Q: The target is the ulcer-associated gene restriction endonuclease of Helicobacter pylori, or possibly one domain of it. Its sequence is: MRLVVWRWVYHNLYFRRFIMAVVIKVVNGKIQEYENGIHKRTYGSNIVAADTDGHIVAAVTAKGRIEEYENGIHKRTYGSNIVAADTDGHIVAAVTAKGRIEEYENGIHKRTYGSNAVNVQVSGGVVAVTTSKGKVEEYKNGIHKRTY

The starting binder is a nanobody of 126 residues: QVQLQESGGGLVQAGGSLRLSCAASERLDLGYVVGWFRQGPGKEREFAAAILLALNPTYYADSVKGRFTISRDNDKNTVYLQMNSLKPDDTAVYYCAANEYSKGFNFLKPEDYAYWGQGTQVTVSS

Predicted complex (target, then binder):
Amino acid sequence: MRLVVWRWVYHNLYFRRFIMAVVIKVVNGKIQEYENGIHKRTYGSNIVAADTDGHIVAAVTAKGRIEEYENGIHKRTYGSNIVAADTDGHIVAAVTAKGRIEEYENGIHKRTYGSNAVNVQVSGGVVAVTTSKGKVEEYKNGIHKRTY
Amino acid sequence: QVQLQESGGGLVQAGGSLRLSCAASERLDLGYVVGWFRQGPGKEREFAAAILLALNPTYYADSVKGRFTISRDNDKNTVYLQMNSLKPDDTAVYYCAANEYSKGFNFLKPEDYAYWGQGTQVTVSS
């Protein structure tokens, strides 16, 4: 099982799901949102990267801000010097240009941690940080859990 | 389709400097990362430096940190690698690579890059 177009892994052995595959891509500084291969909406400006949990979109602007969208509607803007971000729908974890992780809930900064961070993935409250030394560091609620 | 072309390689004596250029066939989106990799004789291709085009943060392998500087010129679609204080161990074919900086992308890994130049030889004599 590999979710080539999904950011999150879904797995449920008890029933086959008719889950609408929500895919976003960034084209010419805008977010293009698709459901099951059908274009639904285009929004945002000056976007350089974006990720989604299938509902909330966390986007990074060229000026290093996080913009959160829901159903194509801008909800909030926050953060500074951000180069990457991901969301599980509950938290947003962001990588700063200085290699730290900043964690937010509803646009409110909760904690800063990590070092040498270059990328981030979030699933189920677990923040997986890719470092410039080629390691992955996992955190939950800002507490280091493992490195591999 | 992005095409990358390296230039600026050559023969240089230890302690010398070279500036490599990586020219892209088209303007790269700010969502891209550009990396430099090198492959010395009998060695595997290894990471040297990278720059994210948004905000221009830079990253270096420990073996080159403080001696190499990666930079870009957006007007010329070109990324540079300034190499100072060169050592014989820096002798390698240097490759420019590029990719979209997406979720899960690891800029240290050559296999994560979709676009590659053909390489330029750098030879550092003692």

Where do the two meet?

A: The site is built from target strands and adjoining loops. It offers small hydrophobic side chains (Val48, Val83, Val118), polar ones (Asn119, Gln121) and charges (Asp51, Asp86, Lys133). The nanobody meets it mainly through CDR2 and CDR3. Numbering is sequential along each chain and follows no antibody scheme. Every structure and binding outcome here is computed, and none is measured.

Q: Each candidate is compared with its parent, the best design so far. What does F107R do in CDR3?

A: This candidate is expected to be a much weaker binder. Phe107 rests against the target's Val118, whereas the arginine version has no reliable docked structure. A charged group is probably a bad partner for that hydrophobic surface. The parent stays.

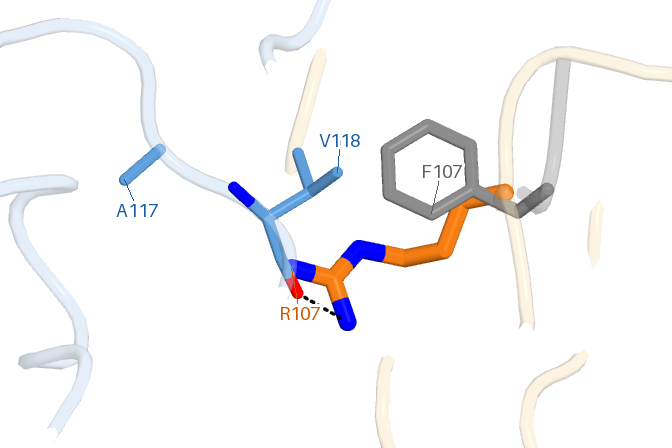
F107R beside target Ala117 and Val118, with the old side chain gray, the new one orange and target residues blue. The close-ups each come from a single predicted structure, whose polar contacts are dashed; only those that persist from model to model count as bonds in the text.

Q: And K103E, in the same loop?

A: It is predicted to impair binding severely and is dropped. Lys103 lies against the target's Asp51, Asp86 and Gln121, forming a salt bridge with Asp86. With glutamate, no convincing complex emerges, plausibly because it brings negative charge to two aspartates.

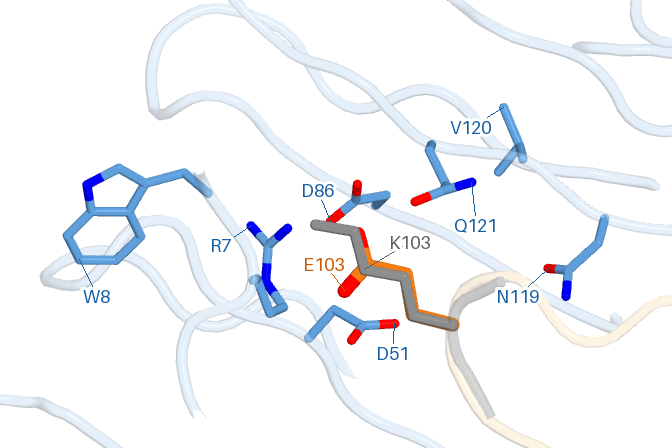
K103E, with the variant laid onto the parent's pose, near target Asp51, Asp86, Asn119 and Gln121.

Q: What about G104R, next door?

A: Predicted binding is essentially unchanged, so glycine stays. Gly104 only grazes the target's Asn119 and Gln121, and arginine finds no lasting partner. There seems to be room for a side chain, but this long, flexible one makes no use of it.

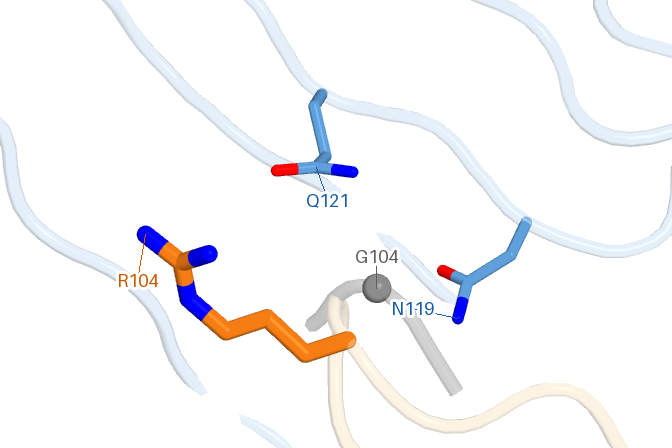
G104R near target Asn119 and Gln121.

Q: How does L108F fare?

A: It gives a far poorer predicted binder and is discarded. Leu108, in CDR3, sits against the target's Ser132 and Lys133, and with phenylalanine the nanobody cannot be placed with confidence. Both side chains are hydrophobic, so the likely trouble is the size and rigidity of the ring.

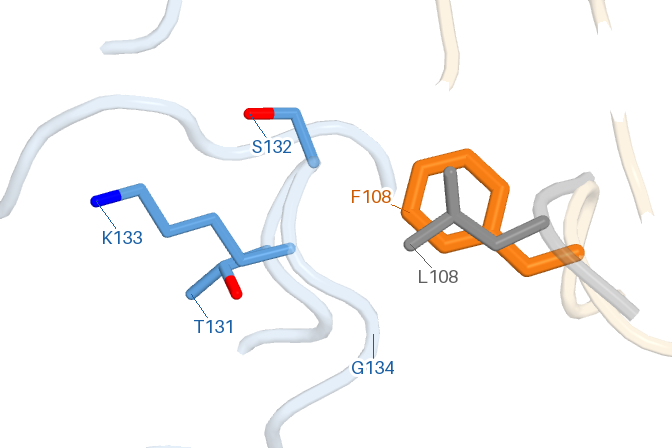
L108F beside target Thr131, Ser132, Lys133 and Gly134.

Q: What happens with G104Y?

A: This mutation is predicted to improve binding, and the candidate becomes the parent. Where glycine hardly reached the target, tyrosine lies against Gln121. A flat ring can cover a glutamine side chain, which may outweigh two contacts lost elsewhere: binder Leu55 with target Lys63, and binder Leu108 with target Ser132.

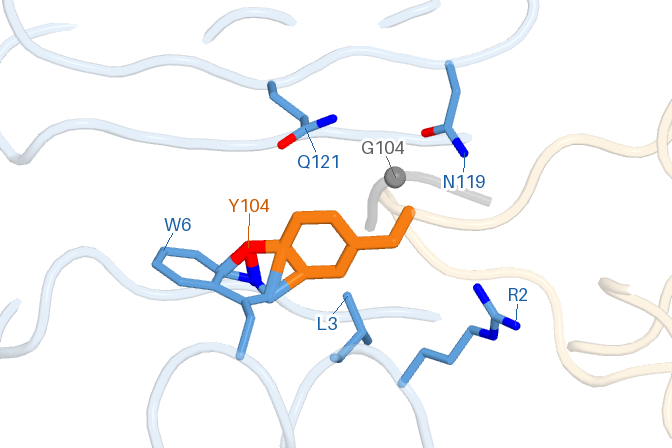
G104Y with target Arg2, Leu3, Trp6, Asn119 and Gln121.

Q: Suppose P57G, Y101K and F107Y come together?

A: The result is expected to be a much weaker binder, and none is kept. In the parent, CDR2's Pro57 touches target Val83 and Ala97. Tyr101 hydrogen-bonds to the backbone of target Val118 and leans on Asn119, while Phe107 meets Val118 and Ser132. The candidate has no dependable pose. A looser backbone, a new charge or an added hydroxyl could each be responsible, and their effects cannot be separated.

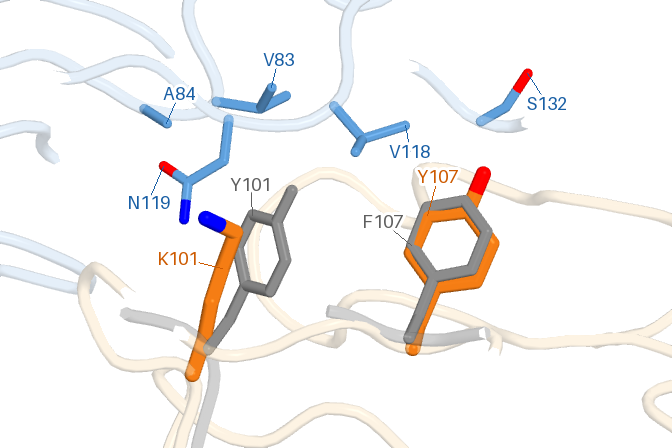
Y101K and F107Y among target Val83, Ala84, Val118, Asn119 and Ser132.

Q: What about Y104F with L108I?

A: The pair makes a poorer predicted binder, so the parent stands. Phe104 still covers target Gln121. Ile108 settles against target Gly134, where leucine only brushed residues 132 to 134, and a like-charge approach between binder Lys65 and target Lys133 disappears. These contacts do not explain the decline, which could come from the missing hydroxyl, the altered branching or both.

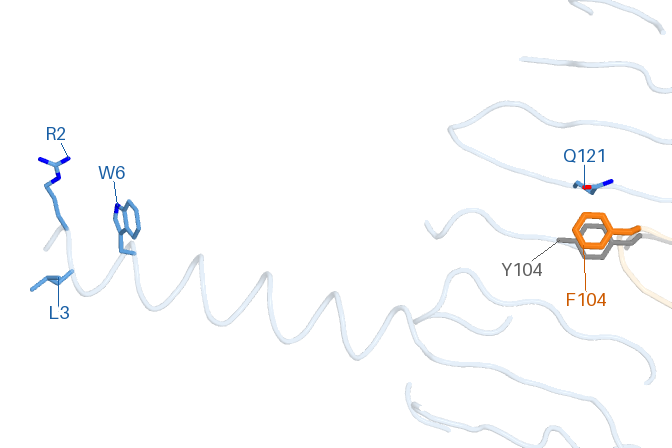
Y104F with target Arg2, Leu3, Trp6 and Gln121.

Q: And Y104L alone?

A: Leucine is predicted to impair binding, so tyrosine remains. The packing on target Gln121 gives way to a backbone hydrogen bond with Asn119, and the whole pose shifts. Binder Leu30, Tyr101 and Asn106 gain contacts, but Pro57 leaves target Val83 and Ser102 loses its backbone bond to Asn119. Hydrophobicity alone appears insufficient to replace tyrosine here.

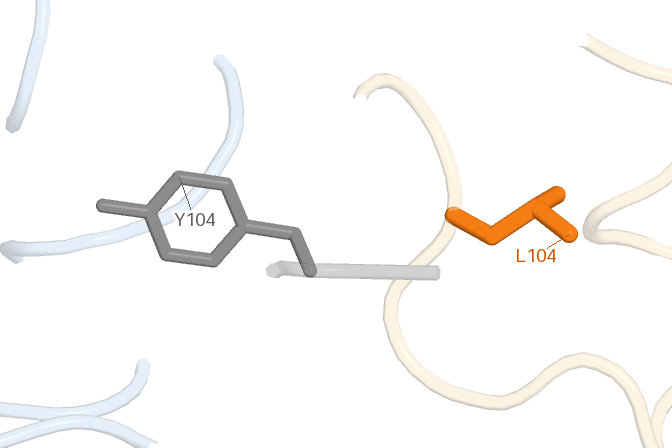
Y104L, with the parent laid onto the new pose and no target residue close enough to be drawn.

Q: What does D112M do, further along CDR3?

A: It leaves predicted binding about where it was and is not retained. Neither aspartate nor methionine holds a steady contact with the target, which probably explains the indifference. Binder Leu55 picks up target Lys63 and Gly64, to no evident benefit.

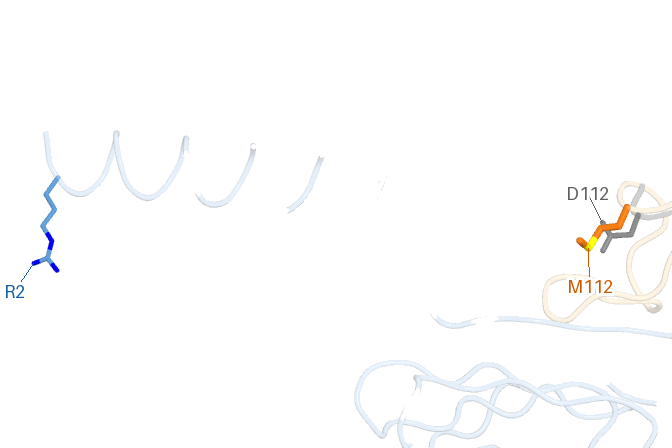
D112M with target Arg2.

Q: How about L52R in CDR2?

A: This candidate is expected to be a stronger binder and takes over as parent. Leu52 simply packs against target Val83. Arginine keeps that contact and adds a hydrogen bond to the Val83 backbone, so its likely advantage is a hydrocarbon stem combined with a hydrogen-bonding tip.

CDR3 adjusts too. Tyr101 gains target Ala49 and Ala84 and trades its bond to the Val118 backbone for one to Asn119, while Ser102 loses its backbone bond to Asn119.

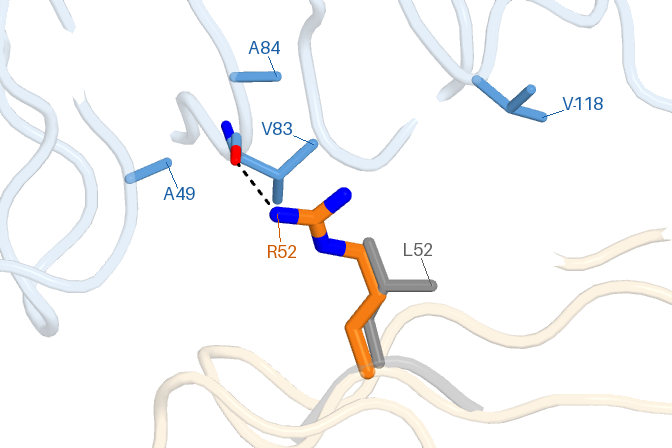
L52R among target Ala49, Val83, Ala84 and Val118.

Q: What comes of G31A in CDR1?

A: The candidate is neither a better nor a poorer predicted binder, so Gly31 stays. Alanine's methyl turns a glancing approach to target Val48 into a packing contact, apparently too small a gain to matter.

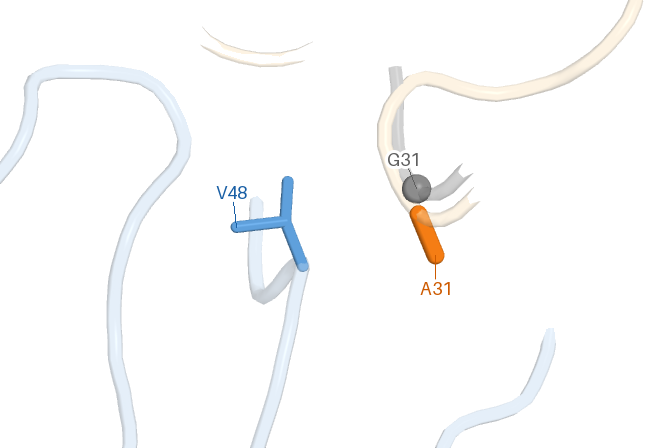
G31A beside target Val48.

Q: And L30D together with E100Q?

A: Together they are predicted to improve binding, and both carry forward. In CDR1, Leu30 only skims target Val48 and Ala62, whereas Asp30 sits against Ala62. In CDR3, Glu100 grazes target Val26 and Gln100 grazes Val48. Moving a negative charge from one loop to the other may help, but such light contacts give no clear explanation, and neither mutation can be credited alone.

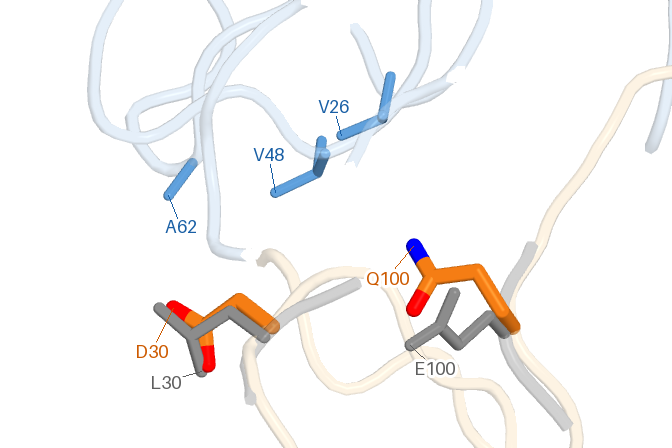
L30D and E100Q with target Val26, Val48 and Ala62.

Q: What does Y101F change?

A: Predicted binding stays about level, and the parent is kept. Phenylalanine preserves the packing on target Ala49, Ala84 and Asn119 but cannot make tyrosine's hydrogen bond to Asn119. Elsewhere, binder Ser102 regains its backbone bond to Asn119, Leu55 and Phe107 add contacts, and Lys103 loses its salt bridge with target Asp86. The ring seems to matter more than the hydroxyl.

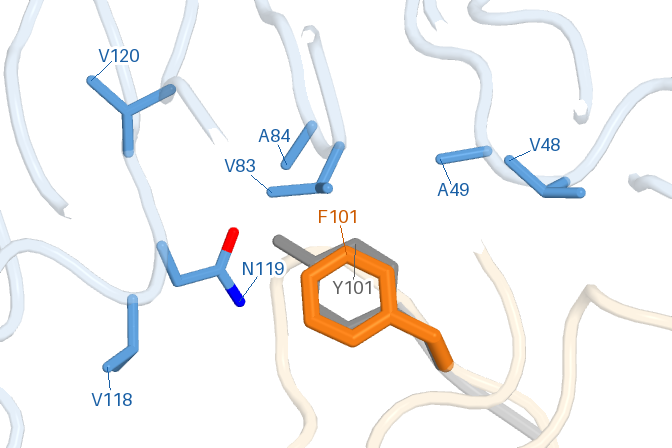
Y101F among target Ala49, Val83, Ala84, Val118 and Asn119.

Q: What about L55H in CDR2?

A: Histidine makes this a far poorer predicted binder, and leucine stays. Leu55 nestles against target Lys63 and Asn81, while the candidate yields no trustworthy arrangement. A polar, rigid ring may be unable to fit where leucine does.

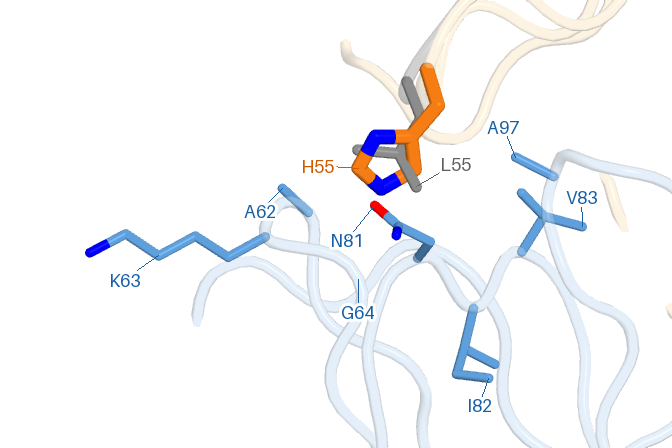
L55H near target Lys63, Gly64, Asn81, Val83 and Ala97.

Q: What if Y101F is combined with S102F and F107P?

A: This candidate is expected to be a stronger binder, and all three are adopted. Phe101 keeps its packing on target Ala49, Ala84 and Asn119, without the hydrogen bond. Phe102, like serine, scarcely reaches Asn119, and Pro107 takes over the contact with Val118.

Binder Leu55, Tyr59 and Tyr104 gain packing on target Ala97, Ser132 and Gln121, respectively. Arg52 loses a bond to the Val118 backbone, and Lys103 loses its Asp86 salt bridge and Gln121 packing. Proline may stiffen the loop in a useful shape. Still, Y101F alone is neutral and the other two are never separated, so the gain belongs to the combination.

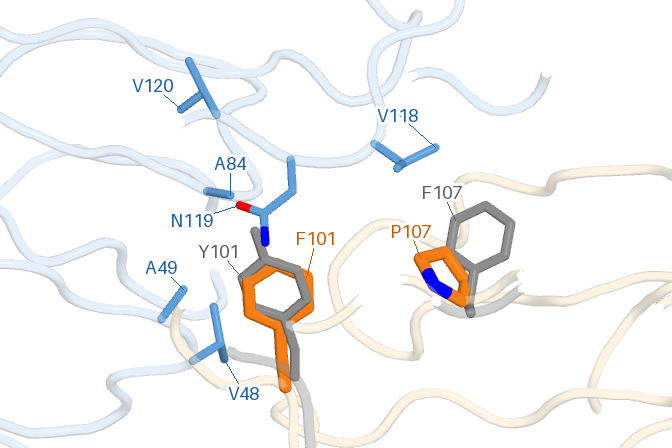
Y101F and F107P with target Ala49, Ala84, Val118 and Asn119.

Q: Which design is best overall?

A: That one, carrying L30D, L52R, E100Q, Y101F, S102F, G104Y and F107P. It is a far better predicted binder than the start, with a confidently modelled interface. Its sequence is: QVQLQESGGGLVQAGGSLRLSCAASERLDDGYVVGWFRQGPGKEREFAAAIRLALNPTYYADSVKGRFTISRDNDKNTVYLQMNSLKPDDTAVYYCAANQFFKYFNPLKPEDYAYWGQGTQVTVSS

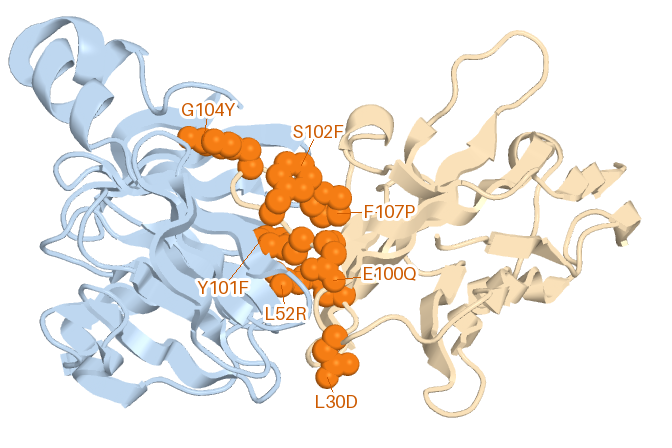
The whole final complex, with the target pale blue, the binder pale orange and side chains that differ from the start as orange spheres.

Q: So what does this target want from a binder?

A: In CDR2, the predictions favor arginine at 52, packing on target Val83 and bonding to its backbone, with nonpolar Leu55 and Pro57 covering Val83 and Ala97.

In CDR3, they favor an aromatic ring at 101 over target Ala49 and Ala84, and lysine at 103 facing the aspartates, finally paired with Asp51. They also favor tyrosine at 104 on Gln121, a nonpolar residue at 107 on Val118, and leucine at 108 by Ser132. The backbones of binder residues 103 and 105 hydrogen-bond to target Asn119, and framework Asp62 keeps a salt bridge with target Lys133.

They disfavor glutamate at 103, arginine at 107, histidine at 55, phenylalanine at 108 and leucine in place of Tyr104. The mutations at 31 and 112, which touch the target lightly or not at all, bring no predicted gain.